Learning what a MoaD/ThiS family protein asks of an antibody

The target is a MoaD/ThiS family protein from Streptosporangiales, and the sequence shown may be only one domain of it. Proteins of this family are small sulfur carriers with a ubiquitin-like fold. Every structure and every outcome described here comes from computation; nothing has been measured at the bench.

Target sequence: MTTFRVSGALLRFTDFQPRLRVADGTVQSAIDELVGRYPGMAEVLYDRNGRLRRTHRFALNGELLTGRFLHLEVGSDDQIDILLAVSGG

The binder is an antibody Fv, with one heavy and one light variable domain. Residues are numbered sequentially along each chain shown, not by an antibody scheme.

Starting design: VH: DVKLVESGGGLVKLGGSLKLSCAASGFTFSDHTMSWVRQTPEKRLELVAVILGELGATYYPDTVKGRFTISRDNAQNTLYLQMSSLKSEDTALYYCARVGGSFTPYFDYWGQGTTLTVSS VL: DVVMTQTPLSLPVSLGDQASISCRSSQSLVDDDGINLLHWYLQKPGQSPKLLIYKASNRFSGVPDRFSGSGSGTDFTLKISRVEAEDLGVYFCSQSLDVDVTFGGGTKLEIK

The site combines three kinds of surface. Target Leu64 and Leu83 offer greasy patches, target Arg51, Arg54 and Arg57 bring positive charge, and the chain end around target Ser87 and Gly88 exposes backbone. In the starting model, heavy CDR-H2 lies over the leucines, heavy Lys65 forms a salt bridge with target Glu63, and heavy Phe103 in CDR-H3 packs on target Arg57 and Ala85. Light Asp98 in CDR-L3 packs on target Thr66 and hydrogen-bonds to the backbone of target Gly67. Each variant below is compared with the current lead, which at first is this starting design.

What happens with heavy Tyr59Asn in CDR-H2 + light Asp31Gln in CDR-L1?

Result: The pair is predicted to be tolerated, ranking about level, and the lead stays as it was. Heavy Tyr59 packs on target Leu64 and Thr66; Asn59 keeps only Leu64. Light residue 31 makes only slight contact with target Arg54 either way. The smaller Asn probably gives up some surface, but heavy Leu55 gains packing on target Asp81, which may compensate.

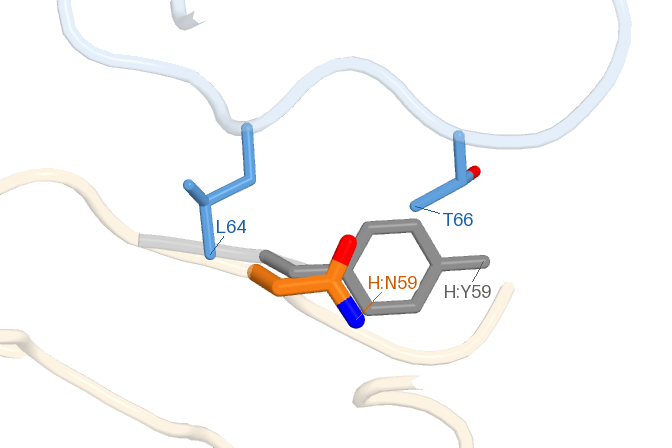
Close-up of heavy Tyr59Asn near target Leu64 and Thr66, with the old side chain gray, the new one orange and the target's residues blue. Throughout, dashed lines are the polar contacts of just the one model drawn; the discussion ignores those that don't recur across predictions.

What does heavy Asp31Tyr in CDR-H1 + light Asp98Phe in CDR-L3 do?

Result: The predicted effect is strongly negative, and the variant is dropped. Heavy Asp31 only grazes target Val86 and Ser87, whereas light Asp98 packs on target Thr66 and hydrogen-bonds to the backbone of Gly67. With both substitutions, the model gives no dependable placement for either new side chain. Phe cannot replace the hydrogen bond of Asp98, a likely part of the loss, though the two changes are not separated.

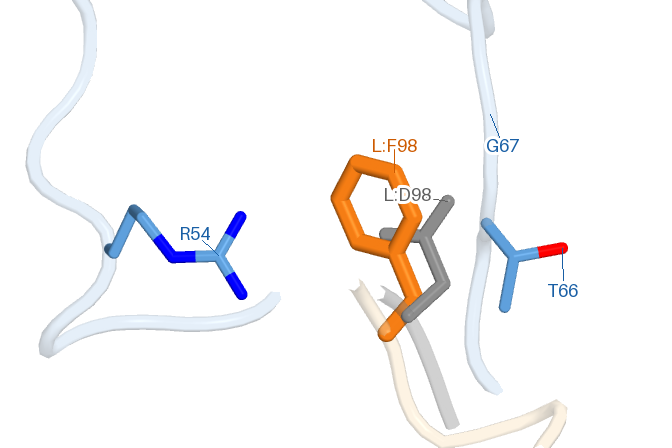
Close-up of light Asp98Phe near target Arg54, Thr66 and Gly67.

And heavy Thr33Leu in CDR-H1 + light Asp98Trp in CDR-L3?

Result: This variant ranks far worse, so the lead is unchanged. Heavy Thr33 has no lasting contact with the target, while light Asp98 has the same packing and hydrogen bond as before. Neither Leu33 nor Trp98 is placed reliably. Trp, like Phe, lacks the negative charge of Asp, which may suit this arginine-rich neighborhood poorly, but Leu33 could also contribute.

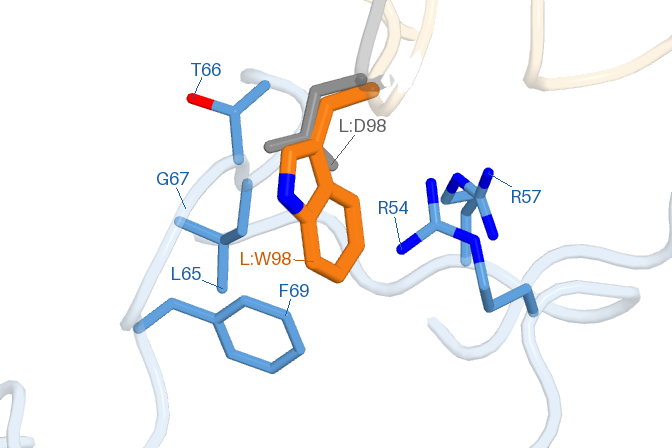
Close-up of light Asp98Trp near target Arg54, Arg57, Leu65, Thr66, Gly67 and Phe69.

How does the lead respond to heavy Asp31Gln in CDR-H1 + heavy Ser102Gly in CDR-H3?

Result: Predicted affinity is essentially unchanged, and the lead is kept. Gln31 touches target Ser87 only lightly, much as Asp31 did. Gly102 gains a backbone-to-backbone hydrogen bond with target Val86, but heavy His32 loses its hydrogen bond to the backbone of target Gly88. One polar contact gained for one lost is a plausible reason for the even outcome.

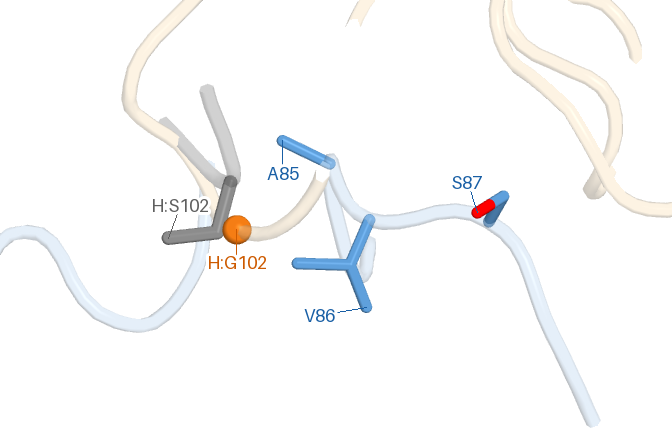
Close-up of heavy Ser102Gly near target Ala85, Val86 and Ser87.

What about heavy His32Tyr in CDR-H1 + heavy Leu55Phe in CDR-H2?

Result: The variant ranks better and becomes the current lead. Tyr32 keeps both the packing on target Gly88 and the hydrogen bond to its backbone. Leu55 packs on target Leu83 alone, while Phe55 reaches Arg5, Val6, Ser7, Asp81 and Leu83. The broader aromatic face at position 55 is the likelier source of the gain, although the pair was tried only together.

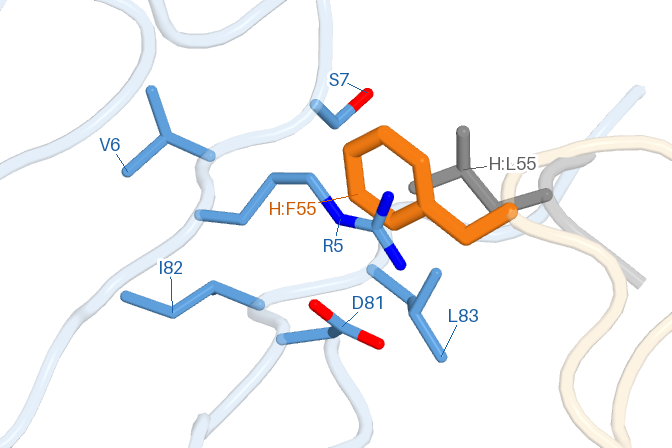
Close-up of heavy Leu55Phe near target Arg5, Val6, Ser7, Asp81, Ile82 and Leu83.

Does anything change with heavy Glu54His + heavy Phe55Tyr, neighbors in CDR-H2?

Result: The pair is predicted to be tolerated, with no real change in rank, and is not carried forward. Glu54 hydrogen-bonds to target Ser7 and to the backbone of Gly8; His54 merely brushes Val86. Tyr55 packs on fewer residues than Phe55, keeping Leu83, but adds a hydrogen bond to the backbone of target Leu84. That new bond may offset part of what is lost.

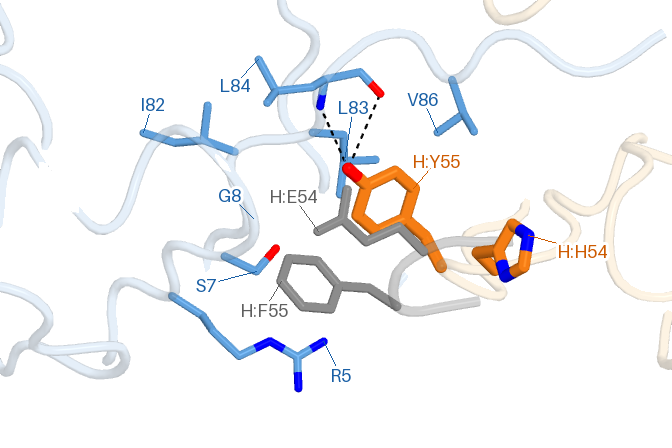
Close-up of heavy Glu54His and Phe55Tyr near target Arg5, Ser7, Gly8, Ile82, Leu83, Leu84 and Val86.

How does heavy Phe55Asn in CDR-H2 + heavy Ser102Asp in CDR-H3 fare?

Result: It ranks worse than the current lead, which stands. Asn55 packs only on target Leu83, where Phe55 covers five residues, and heavy Glu54 also loses its contacts with target Ser7. Residue 102 makes light contact before and after. A small polar side chain probably covers this partly greasy patch too thinly, though Asp102 may share the blame.

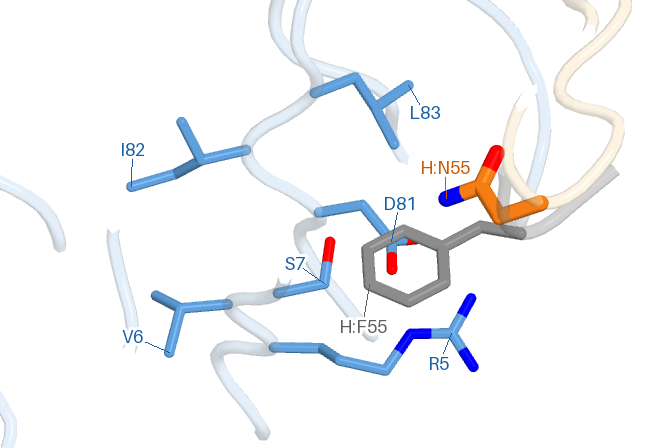
Close-up of heavy Phe55Asn near target Arg5, Val6, Ser7, Asp81, Ile82 and Leu83.

What follows from heavy Tyr32His in CDR-H1 + heavy Gly100Asp in CDR-H3?

Result: The predicted effect is neutral, and the lead does not move. Tyr32 packs on target Gly88 and hydrogen-bonds to its backbone, while His32 touches it only weakly. Asp100 adds faint contact with target Gly88 and Gly89, where Gly100 had nothing steady. Since His is also an aromatic ring with polar character, it may be a workable stand-in for Tyr.

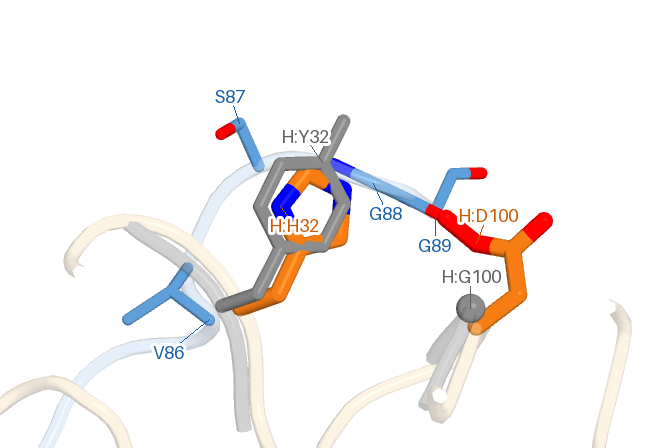
Close-up of heavy Tyr32His and Gly100Asp near target Val86, Ser87, Gly88 and Gly89.

What comes of heavy Leu52Asp in CDR-H2 + heavy Gly101Asn in CDR-H3?

Result: The variant ranks far better and is the new current lead. Asp52 keeps packing on target Leu83 but drops Leu64. Asn101 packs on target Ser87, where Gly101 had no steady contact, and the backbone of heavy Thr33 now hydrogen-bonds to Ser87. Light Asp31 and Asp32 also pack on target Arg54 and Arg51, although light Asp98 loses a salt bridge with Arg57. Polar Asn suits the exposed chain end, but the contacts do not fully account for so large a gain or divide it between the two substitutions.

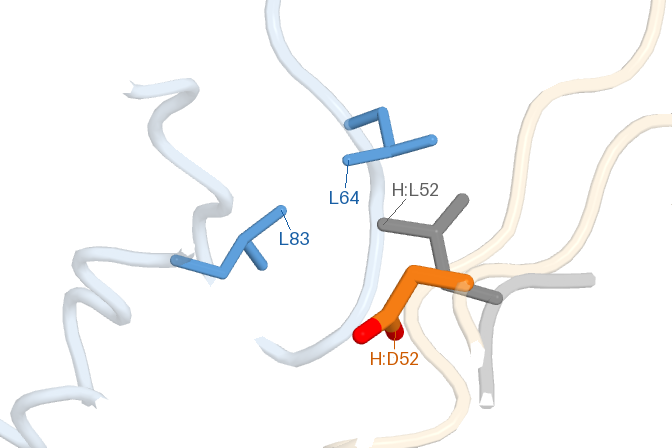
Close-up of heavy Leu52Asp near target Leu64 and Leu83.

What is the effect of heavy Phe55Ser in CDR-H2 + heavy Phe103Leu in CDR-H3?

Result: The pair is predicted to be severely damaging, and the lead holds. Ser55 retains only target Leu83 from the wide contact of Phe55. Leu103 still packs on Arg54, Thr55 and other neighbors, and its backbone hydrogen bond to Arg57 survives. The loss of aromatic surface at 55 is therefore the more visible cause, without being proven the only one.

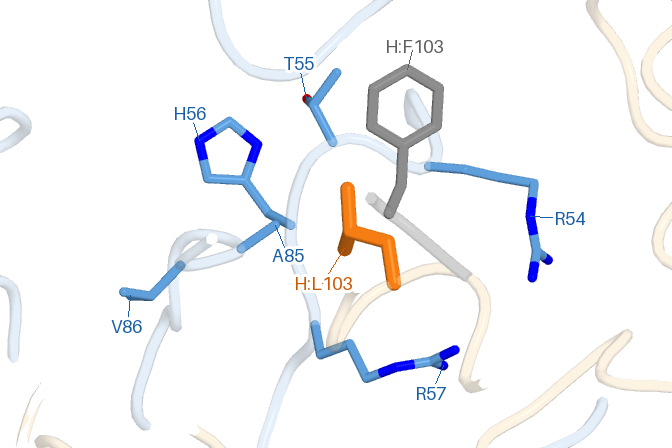
Close-up of heavy Phe103Leu near target Arg54, Thr55, His56, Arg57, Ala85 and Val86.

And heavy Tyr32Gln in CDR-H1 + light Leu37Thr in CDR-L1?

Result: Predicted affinity is much lower, so neither substitution is kept. Tyr32 packs on target Ser87 and Gly88; Gln32 has no lasting contact. Light Leu37 loses its slight touch on target Arg54 when it becomes Thr, and heavy Asn101 stops packing on Ser87. Gln has no aromatic ring to lay on the chain end, a probable contributor beside the change at light 37.

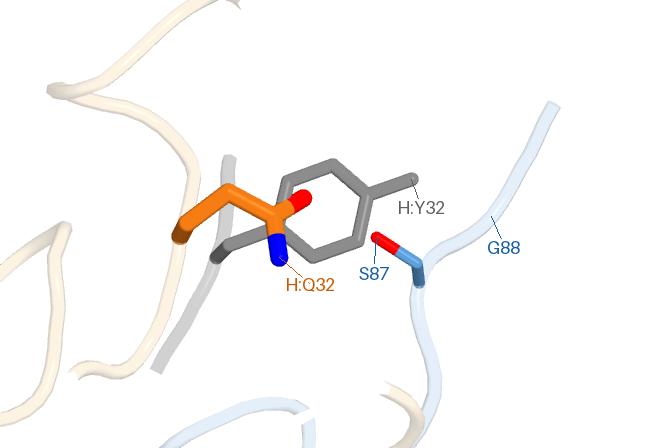
Close-up of heavy Tyr32Gln near target Ser87 and Gly88.

What does heavy Phe55Asn in CDR-H2 + heavy Val99Ser in CDR-H3 bring?

Result: The variant ranks far worse and is set aside. Asn55 again shrinks the contact to target Leu83. Val99 brushes target Ser87, and Ser99 has no steady contact at all. Losing the aromatic side chain at 55 fits the decline, while the smaller, more polar Ser99 may add to it.

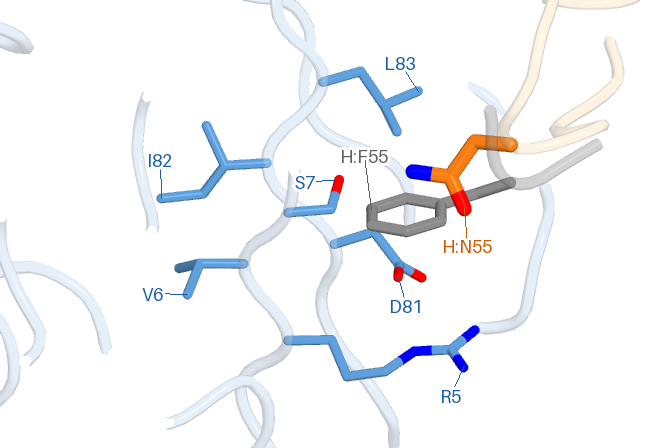
Close-up of heavy Phe55Asn beside target Arg5, Val6, Ser7, Asp81, Ile82 and Leu83.

How does heavy Val99Ile in CDR-H3 + light Ser96Gly in CDR-L3 compare?

Result: The predicted effect is positive, and this variant takes over as the current lead. Neither new residue gains a firm contact: Ile99 has none that lasts, and Gly96 gives up a backbone hydrogen bond to target Arg54. Elsewhere, heavy Asn101 gains a hydrogen bond to the backbone of target Ser87 and heavy Ala57 packs on Gly62, while heavy Tyr32 loses its packing on Ser87 and Gly88. These mixed contacts do not clearly explain the improvement.

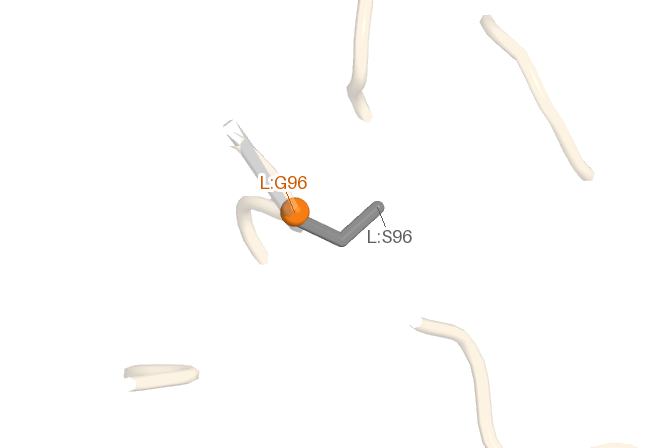
Close-up of light Ser96Gly, with no target residue close enough to be drawn.

What happens with heavy Phe103Leu in CDR-H3 + light Asp98Gly in CDR-L3?

Result: This is predicted to be heavily damaging, and the lead remains. Phe103 packs on target Arg54; Leu103 packs on Thr55 instead. Light Gly98 loses both the packing on target Thr66 and the hydrogen bond to the backbone of Gly67. Having no side chain, Gly cannot make the contacts of Asp, which probably matters here, with Leu103 as a possible second cause.

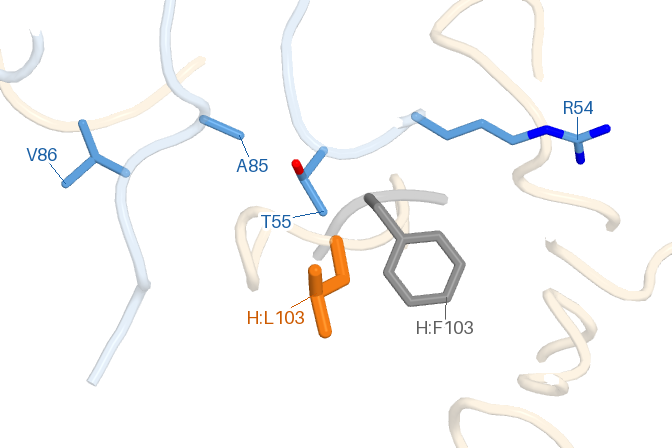
Close-up of heavy Phe103Leu near target Arg54, Thr55, Ala85 and Val86.

Where does heavy Pro105Arg in CDR-H3 + light Gly96Ser in CDR-L3 lead?

Result: It ranks far worse, and the lead is retained. Pro105 lies lightly against target Arg57, whereas Arg105 packs on it with like charges close together. Light Ser96 loses the slight contact Gly96 had with Arg54, and light Asp32 no longer packs on Arg51. Repulsion between two positive side chains is a reasonable suspect, though the light chain change is not ruled out.

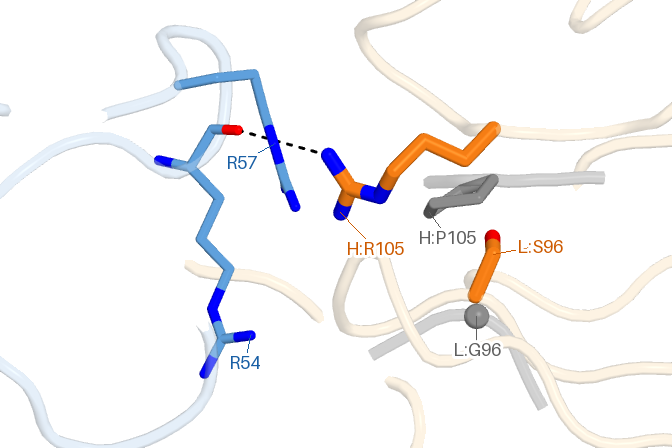
Close-up of heavy Pro105Arg and light Gly96Ser near target Arg54 and Arg57.

What about heavy Ala57Pro in CDR-H2 + heavy Asn101Ser in CDR-H3?

Result: Predicted affinity is lower, and the lead stays. Pro57 actually packs on more of the target than Ala57, adding Ala59 and Leu83 to Gly62 and Leu64. Asn101, however, packs on target Val86 and hydrogen-bonds to the backbone of Ser87, and Ser101 only grazes both. The shorter Ser probably reaches the chain end less well, and this may outweigh the added packing.

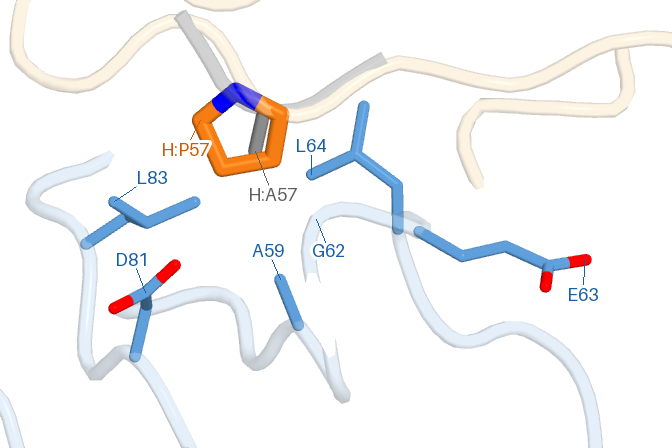
Close-up of heavy Ala57Pro near target Ala59, Gly62, Glu63, Leu64, Asp81 and Leu83.

Does the lead accept heavy Asn101Asp in CDR-H3 + light Asp98Ile in CDR-L3?

Result: No; the pair ranks far worse and is discarded. Asp101 has only a faint touch on target Ser87, and light Ile98 has little more on Thr66 and Gly67. The whole binding pose also shifts, with heavy Tyr59 coming off Leu64 and Thr66. Greasy Ile cannot supply the hydrogen bond of light Asp98, a likely factor, but the shift prevents a clean reading of either position.

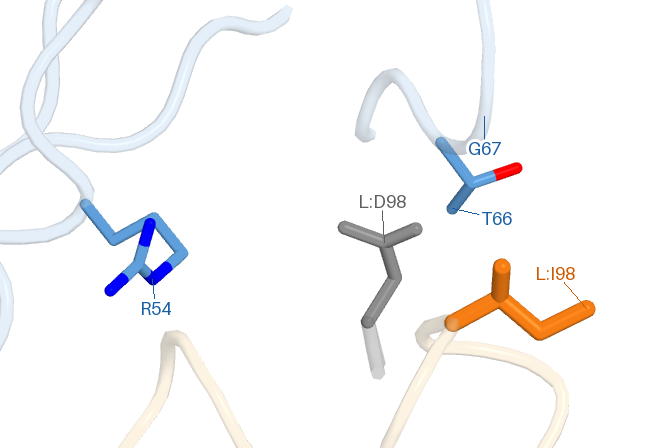
Close-up of light Asp98Ile near target Arg54, Thr66 and Gly67.

And heavy Ala57Pro in CDR-H2 + heavy Asn101Gly in CDR-H3?

Result: The predicted effect is negative, and the lead is unchanged. Pro57 once more widens its packing, now including target Asp81, while Gly101 keeps just a light touch on Ser87. Heavy Tyr32 regains packing on Ser87 and Gly88, yet the variant still falls behind. Gly has no side chain to replace the hydrogen bond of Asn101, a probable cost, though Pro57 itself may also be unfavorable.

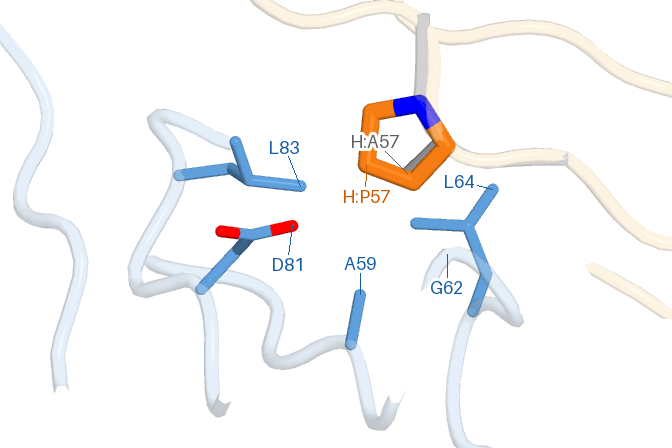
Close-up of heavy Ala57Pro near target Ala59, Gly62, Leu64, Asp81 and Leu83.

The overall best is therefore the variant that brought in heavy Ile99 and light Gly96, on top of heavy Tyr32, Phe55, Asp52 and Asn101. It ranks far better than the starting design by prediction; whether it binds in reality is unknown.

Final design: VH: DVKLVESGGGLVKLGGSLKLSCAASGFTFSDYTMSWVRQTPEKRLELVAVIDGEFGATYYPDTVKGRFTISRDNAQNTLYLQMSSLKSEDTALYYCARIGNSFTPYFDYWGQGTTLTVSS VL: DVVMTQTPLSLPVSLGDQASISCRSSQSLVDDDGINLLHWYLQKPGQSPKLLIYKASNRFSGVPDRFSGSGSGTDFTLKISRVEAEDLGVYFCSQGLDVDVTFGGGTKLEIK

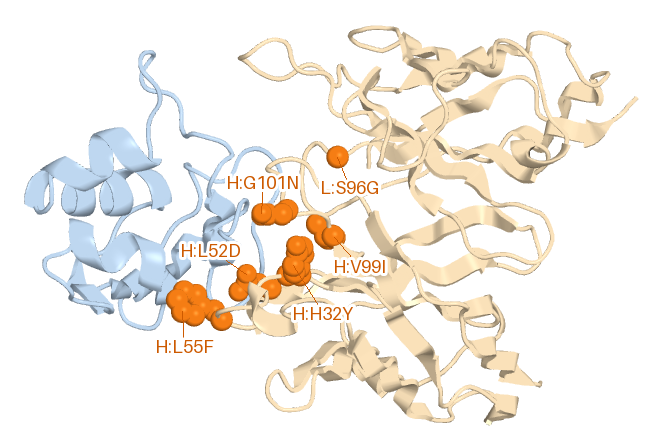
The whole final complex, with the target pale blue, the binder pale orange and the side chains that differ from the start shown as orange spheres.

What does this target want from a binder? The predictions favor a broad aromatic side chain at heavy 55, over target Leu83 and its neighbors: Phe leads, Tyr is tolerated, and Asn or Ser falls behind each time. At light 98 they favor Asp, beside target Thr66 and Gly67; Phe, Trp, Gly and Ile all rank far worse. At heavy 101, Asn suits the exposed chain end at Val86 and Ser87 better than Ser, Gly or Asp. Every one of these comparisons includes a second substitution, so the trends are firmer than any single cause.

Other positions carry more doubt. Heavy 32 seems to accept Tyr or His but not Gln, and heavy 103 appears to prefer Phe over Leu. Asp52 arrives with Asn101, so its own value is unknown. Heavy Lys65, which pairs with target Glu63, and light Asp32, which pairs with Arg51, were never varied, but their opposite charges make sense to keep. The predictions advise against extra positive charge near target Arg57, small polar residues at heavy 55, and Pro at heavy 57, even where it adds packing. More contact is not always better: what counts is keeping the aromatic, acidic and polar side chains where the target can use them.